# Nanobody mutations at the interface with a FeoA-like protein

The target was the ferrous iron transporter FeoA-like domain-containing protein from Bacillota.

Target sequence: MANKPLPLSNLAVGTKGKVESILIDGLLRRRLLDLGVVPGSVIEVVRVSPNGDPTAYLIKGALIGLRENEAKHILVHPI

Starting nanobody, numbered sequentially along the chain: EVQLVESGGGLVQPGGSLTLSCAASGFTVSDAIMAWYRQAPGKKRELVAGIFDGGYTLYMDSVKGRFTISRDNAKNSVYLQMNSLRAEDTAVYYCAASLYSPPGELYWGQGTLVTVSS

Structure prediction before any mutation:
């Protein structure tokens, strides 16, 4: 359903997601918040590595690599 | 310790060319997402070009066909070849690296100034 968020790692390359929640604790959560990633932020899926992981995302104008194990804890709505 | 050192900036006339270099230490450039960003006076910093650990490249629309990002793994360096330069390309150019271990870490160089003026 359009209201049900999904893991960022499930978003297809070339699509965007609007952040609903960030379930990761610790340093990664802190770094995402420092980048300005909060509920409502838009993340674009740019490229998957040839081996299927990690994936490059465009986050607040920065190109950031995240592994599936990290990205799955960022819940987004496809837009 | 991660360090990124840009070089190659300068003053160039419209239509001219420059090559920017980014020498990396503390990590292997082929294991990271490397990118060039720029920040014009009074503007937000923007992504210009990126090169991924697998060699895939991407460019913002305004530089496609004019700029080329490349990587020399033997020198642990990344380059930005800028051709057909325009006044709007004037900016401080930054090399940056996204390392996924630790995840979410983004490292920046100090920047190199490119001025395109007649």
């Amino acid at each position: 359903m359009a209201n049900k968020p999904l893991p960022l790692s499930n978003l297809a390359v070339g699509t965007k997601g609007k952040v609903e929640s960030i379930l990761i604790d610790g340093l990664l959560r802190r770094r995402l918040l420092d980048l300005g990633v909060v509920p409502g932020s838009v993340i674009e899926v740019v490229r998957v590595s040839p081996n299927g992981d990690p994936t490059a995302y465009l986050i607040k104008g920065a190109l950031i690599g995240l592994r599936e194990n990290e990205a799955k804890h960022i819940l987004v709505h496809p837009i | 310790e991660v360090q990124l050192v840009e070089s190659g900036g300068g003053l160039v006339q419209p239509g001219g060319s420059l090559t920017l270099s980014c020498a990396a230490s503390g990590f292997t450039v082929s294991d990271a997402i490397m990118a060039w960003y720029r920040q014009a006076p009074g503007k937000k910093r923007e992504l210009v070009a990126g090169i991924f650990d697998g060699g895939y490249t991407l460019y913002m629309d305004s530089v496609k066909g004019r700029f080329t990002i490349s990587r020399d793994n033997a020198k642990n360096s990344v380059y930005l070849q800028m051709n057909s330069l325009r006044a709007e390309d004037t900016a401080v150019y930054y090399c940056a690296a996204s390392l996924y271990s630790p995840p979410g870490e983004l490292y920046w160089g100090q920047g190199t100034l490119v001025t395109v003026s007649s």

All structures were computer models, and the effects on binding were predicted from them rather than measured.

## Y56R

In the starting design, the first parent, CDR2 Tyr56 lay against target Arg47. The Y56R candidate ranked about level with it and was not kept. Arg56 brought a positive charge close to Arg47, apparently at little cost, perhaps because both side chains are flexible.

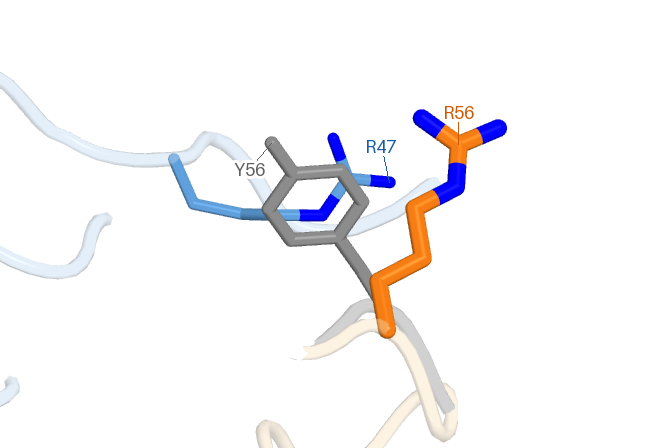
Y56R beside target Arg47, with the old side chain in gray, the new one in orange and the target in blue. Each close-up shows one of several predicted models, with close polar atoms joined by dashes; the text goes by what most predictions agree on, which may be fewer bonds.

## G50Y+Y56F

In CDR2, Gly50 grazed target Leu63 and Tyr56 rested on target Arg47. Mutating both ranked far lower than the parent, and no reliable complex was modelled. A tyrosine may not fit in the space left by glycine, although G50Y was not tested alone.

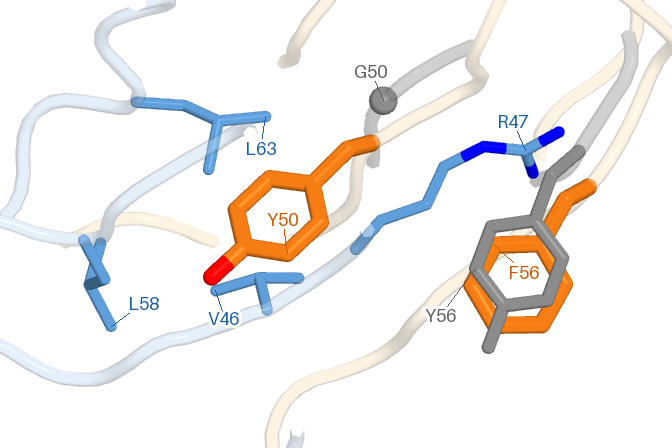
G50Y+Y56F with target Val46, Arg47, Leu58 and Leu63.

## G54R

Arginine replaced CDR2 Gly54, which lightly touched target Pro50. The ranking was essentially unchanged, and the parent was retained. Arg54 packed against Pro50, but that gain may have been offset: binder Asp53 lost its hydrogen bond to target Ser49, while binder Tyr100 and Pro103 lost packing on target Arg67 and Leu28, respectively.

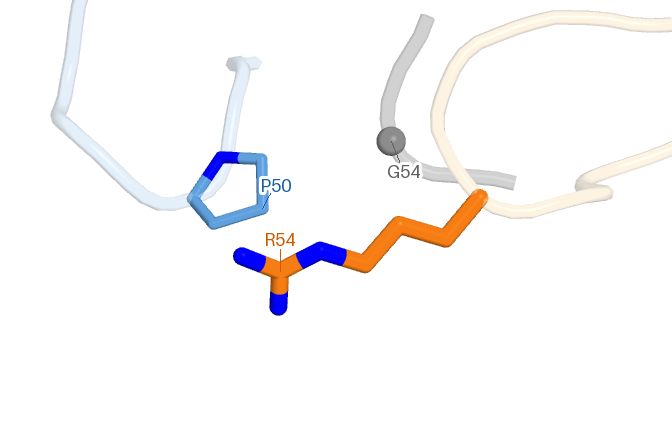
G54R beside target Pro50.

## S98F+P103G

In CDR3, Ser98 hydrogen-bonded to the backbone of target Gly65, and Pro103 contacted target Leu28 and Glu70. Together, the mutations were expected to hurt binding. The candidate's placement was uncertain, but phenylalanine lacks the serine hydroxyl and glycine loosens a loop that proline restrains, so either could have contributed.

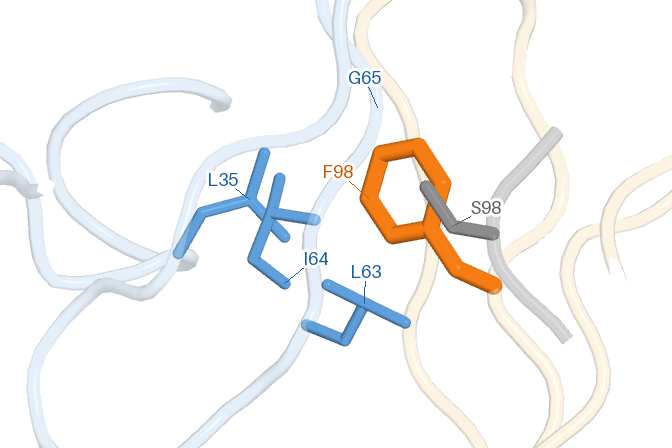
S98F with target Leu35, Leu63, Ile64 and Gly65.

## F52I+L58Y

CDR2 Phe52 covered Val46, Arg47, Ala56 and Leu63 on the target's strands, and binder Leu58 also met Leu63. This candidate ranked higher and became the parent. Ile52 kept the Ala56 and Leu63 contacts, Tyr58 only brushed target Val46 and Leu58, and binder Tyr100 stopped packing on target Arg67. A compact aliphatic residue may suit this patch, but the contacts did not explain the gain, and neither mutation could be credited alone.

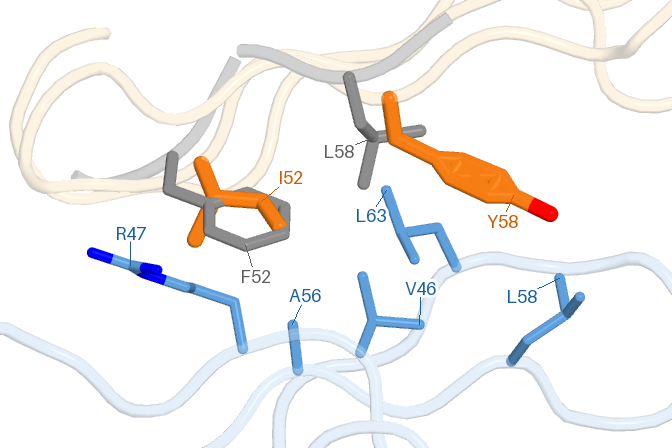
F52I+L58Y with target Val46, Arg47, Ala56, Leu58 and Leu63.

## G104Y

CDR3 Gly104 made glancing contact with target Leu28, Arg31, Leu35, Ile64, Gly65 and Leu66. With tyrosine here, the design ranked lower than its parent. Tyr104 packed against Leu28 and Glu70 of the target and hydrogen-bonded to the latter, while binder Pro103 lost contact with both. The ring seemed to displace its neighbour, so its new contacts came at a price.

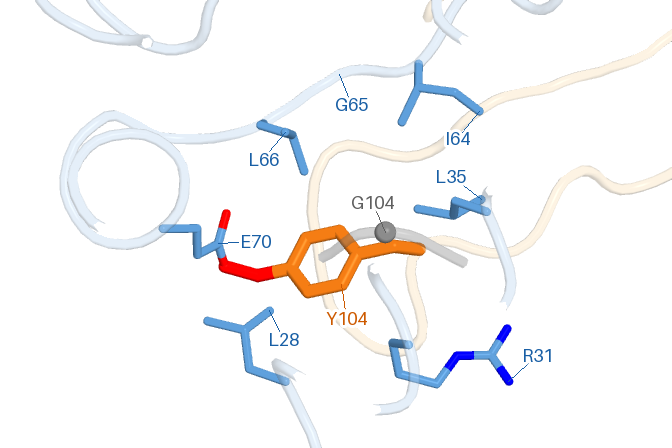
G104Y among target Leu28, Arg31, Leu35, Ile64 and Glu70.

## Y100R

CDR3 Tyr100 lay against target Pro54 and Gly65. Its mutation to arginine was expected to hurt. Arg100 sat near target Arg67, and charge repulsion, together with loss of the ring, probably outweighed a new contact between binder Ile52 and target Arg47.

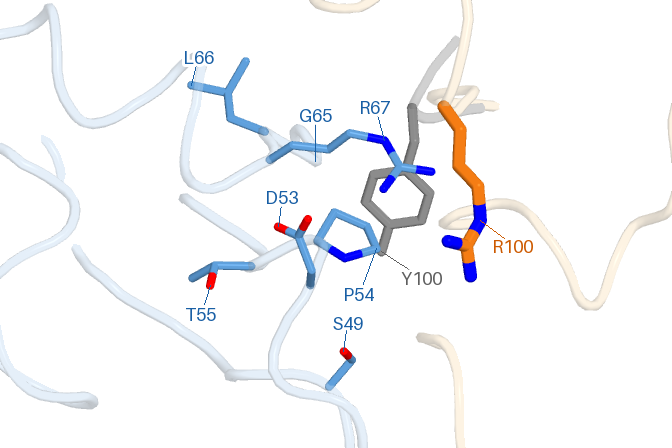
Y100R with target Pro54, Gly65, Arg67 and their neighbours.

## I33F+Y56D

CDR1 Ile33 nestled against target Ala56 and Leu63, and binder Tyr56 against target Arg47. The double mutation ranked far below the parent and gave no dependable binding geometry. Aspartate could in principle pair with Arg47, but crowding by Phe33, loss of the Tyr56 ring, or both may have mattered more.

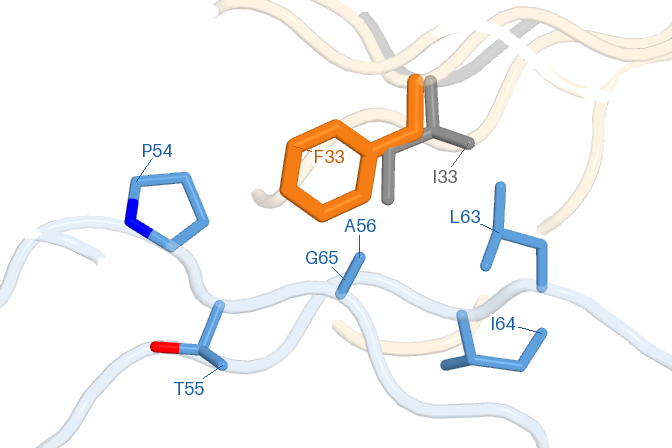
I33F with target Ala56, Leu63 and surrounding residues.

## I33F+Y100W

This candidate enlarged binder Ile33, which touched target Ala56 and Leu63, and binder Tyr100, which touched target Pro54 and Gly65. It ranked far lower, and its contacts could not be assigned with confidence. Suspicion fell on I33F, shared with the previous candidate, although the tryptophan might also have fitted poorly.

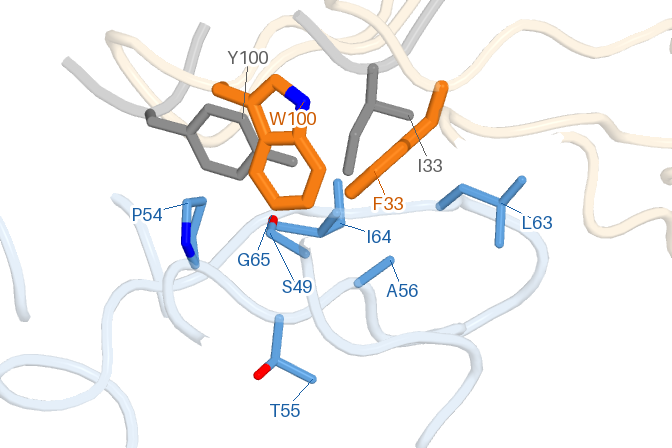
I33F+Y100W with target Pro54, Ala56, Leu63 and Gly65.

## P103W

Binder Pro103 packed against target Leu28 and Glu70, and its backbone hydrogen-bonded to target Arg31. Tryptophan lowered the ranking. Trp103 contacted Leu28 and Arg31 but lacked the hydrogen bond and the Glu70 contact, suggesting that the loop shape set by proline suited these helical residues better than extra bulk did.

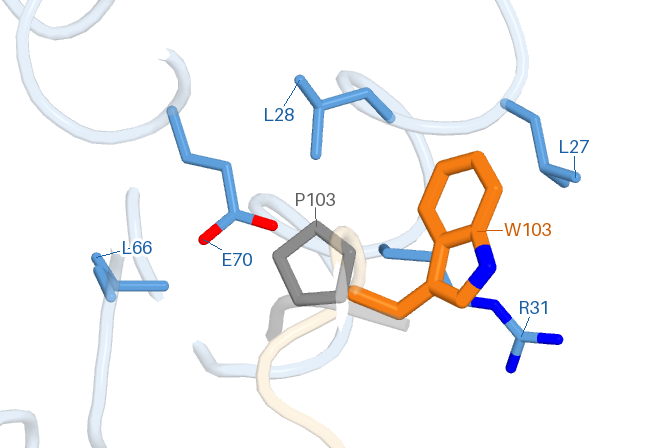
P103W with target Leu27, Leu28, Arg31, Leu66 and Glu70.

## I33W+P103F

Aromatic residues replaced binder Ile33, beside target Ala56 and Leu63, and binder Pro103, beside target Leu28, Arg31 and Glu70. The pair was expected to hurt binding severely. No trustworthy arrangement emerged; overfilling at position 33 and a reshaped CDR3 were both plausible causes.

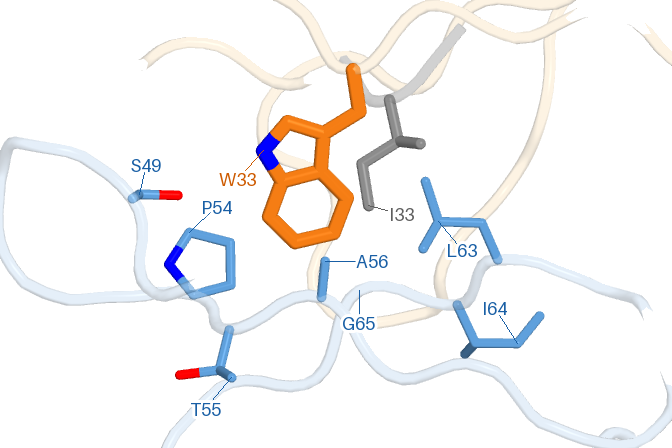
I33W with target Pro54, Ala56, Leu63 and Ile64.

## I52T+Y100S

Binder Ile52 contacted target Ala56 and Leu63, while binder Tyr100 contacted target Pro54 and Gly65. With small polar residues at both sites, the candidate ranked far lower. It could not be placed confidently on the target, possibly because too much nonpolar surface had been removed at once.

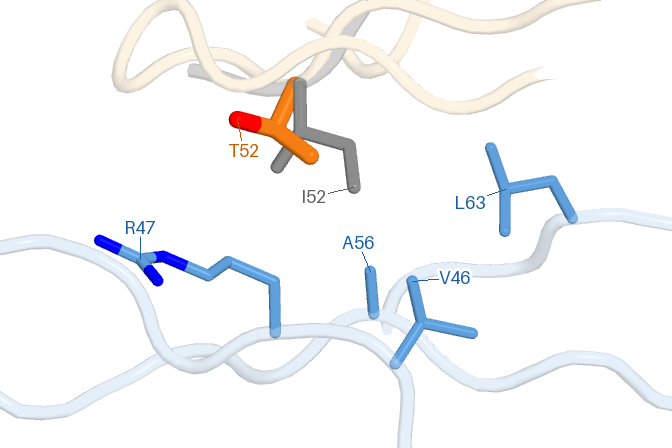
I52T, laid onto the parent's pose, with target Val46, Arg47, Ala56 and Leu63.

## Y56F

This mutation removed the hydroxyl from binder Tyr56, which rested on target Arg47. It was expected neither to help nor to hurt, and was not carried forward. Phe56 kept the same packing, so the hydroxyl appeared dispensable. This also pointed to G50Y as the likely liability in G50Y+Y56F, although that candidate had a different parent.

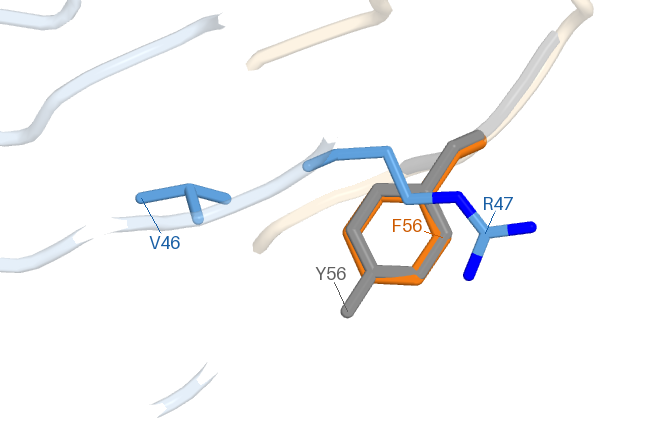
Y56F beside target Val46 and Arg47.

## I33W+Y56W

Tryptophans replaced binder Ile33, which met target Ala56 and Leu63, and binder Tyr56, which met target Arg47. The ranking fell steeply, and the modelled complex was unreliable. Every aromatic substitution at position 33 had accompanied a large drop, consistent with limited room, though each came with a second mutation.

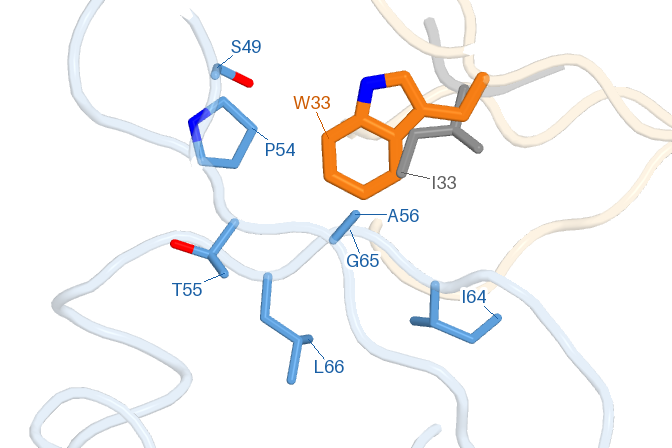
I33W with target Pro54, Ala56, Ile64 and Gly65.

## I33E

Binder Ile33, in contact with target Ala56 and Leu63, was changed to glutamate. This mutation alone ranked far lower than the parent. No convincing pose was obtained, but burying a carboxylate against nonpolar side chains would probably be costly.

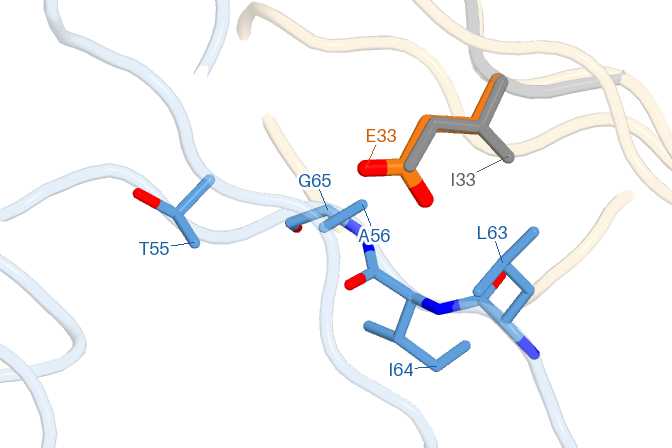
I33E, laid onto the parent's pose, with target Ala56, Leu63 and Ile64.

## G54N+Y56G

In CDR2, Gly54 skimmed target Pro50 and Tyr56 lay along target Arg47. The candidate carrying both mutations ranked lower. Asn54 packed against Pro50, but Gly56 scarcely reached Arg47. Binder Ile52 traded target Ala56 and Leu63 for Arg47, and binder Asp53 lost its hydrogen bond to target Ser49. Removing the side chain at position 56 may have unsettled CDR2, though a role for Asn54 could not be excluded.

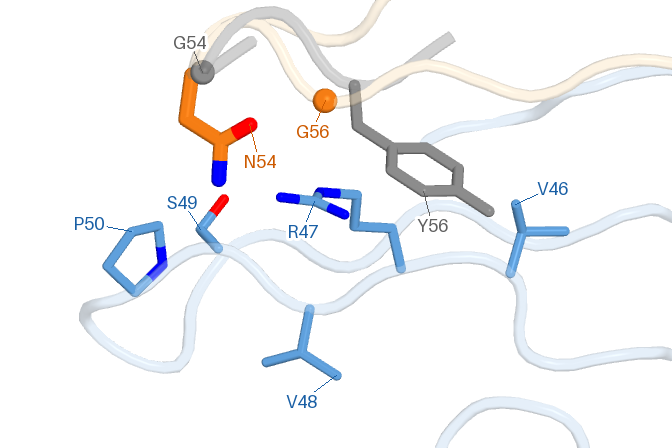
G54N+Y56G with target residues Val46 through Pro50.

## P102D

CDR3 Pro102 rested against Arg31 on a target helix. Aspartate here was expected to help, and this candidate became the parent. Asp102 formed a salt bridge with Arg31, and binder Asp53 gained packing on target Ser49. The charge pairing probably outweighed the contacts lost by binder Tyr100 with target Gly65 and by binder Pro103 with target Leu28.

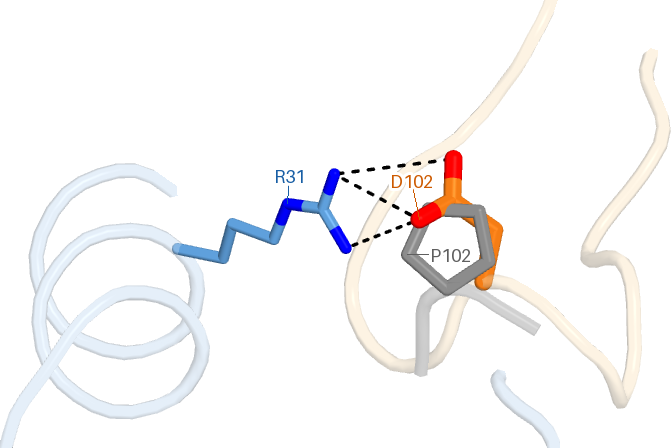
P102D beside target Arg31.

## D53H+P103M

CDR2 Asp53 touched and hydrogen-bonded to target Ser49, while binder Pro103 contacted target Glu70 and, through its backbone, Arg31. The candidate ranked far lower and was dropped. His53 only grazed target Ser49 and Pro50, whereas Met103 spread over target Leu27, Leu28, Arg31 and Glu70, and binder Tyr58 packed against target Val46. Binder Asp102 exchanged its salt bridge for a backbone hydrogen bond to Arg31. The added packing apparently did not make up for the lost polar interactions.

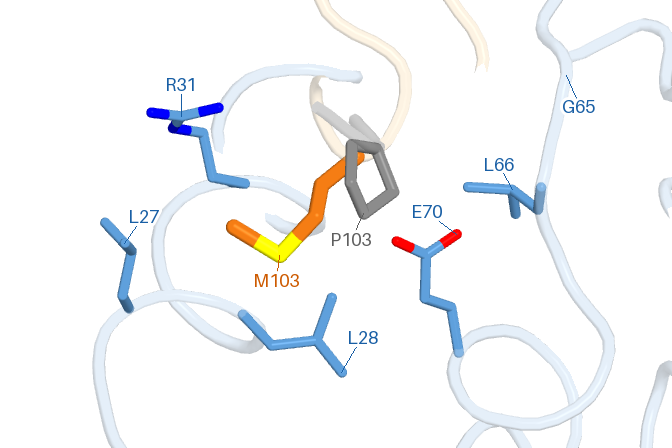
P103M with target Leu27, Leu28, Arg31 and Glu70.

## F52I+L58Y+P102D

The best design overall carried these three mutations and ranked far higher than the start. Its interface was predicted with moderate confidence.

Final sequence: EVQLVESGGGLVQPGGSLTLSCAASGFTVSDAIMAWYRQAPGKKRELVAGIIDGGYTYYMDSVKGRFTISRDNAKNSVYLQMNSLRAEDTAVYYCAASLYSDPGELYWGQGTLVTVSS

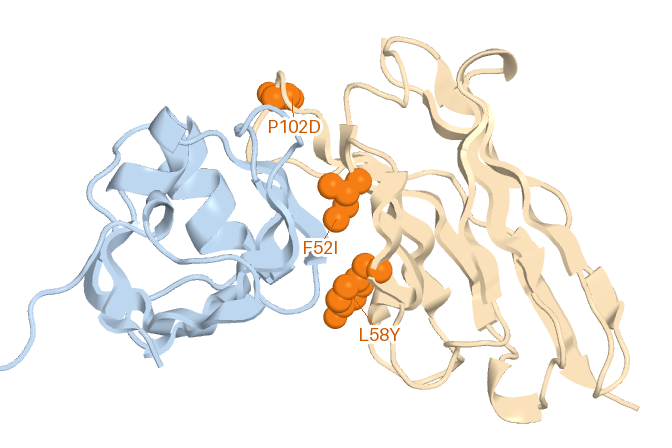
The final complex, with the target in pale blue, the binder in pale orange and the mutated side chains as orange spheres.

## What the predictions favored

On the target's strands, the predictions favored compact nonpolar side chains: binder Ile33 against target Ala56, Leu63 and Ile64, and binder Ile52, introduced together with Tyr58, against target Arg47 and Ala56. Binder Tyr37, Leu47 and Leu106 also covered the target stretch from Ala62 to Ile64 but were never varied. Binder position 56 accepted tyrosine, phenylalanine or arginine beside target Arg47, suggesting that size mattered more than identity.

Target Arg31 was best served by acidic partners, binder Asp102 and Glu105, with Pro103 and Gly104 preserved between them. The favored design also kept short hydrogen-bonding residues, binder Asp53 for target Ser49 and binder Ser98 for the target Gly65 backbone, and the ring of binder Tyr100 on target Pro54.

Single mutations argued against a negative charge at binder position 33, a positive charge at 100, and large rings at 103 or 104. Paired mutations argued, less directly, against aromatics at 33, 50 or 98, histidine at 53, and much smaller side chains at 52, 56 or 100. Overall, the predictions favored a close fit and complementary charge over added bulk.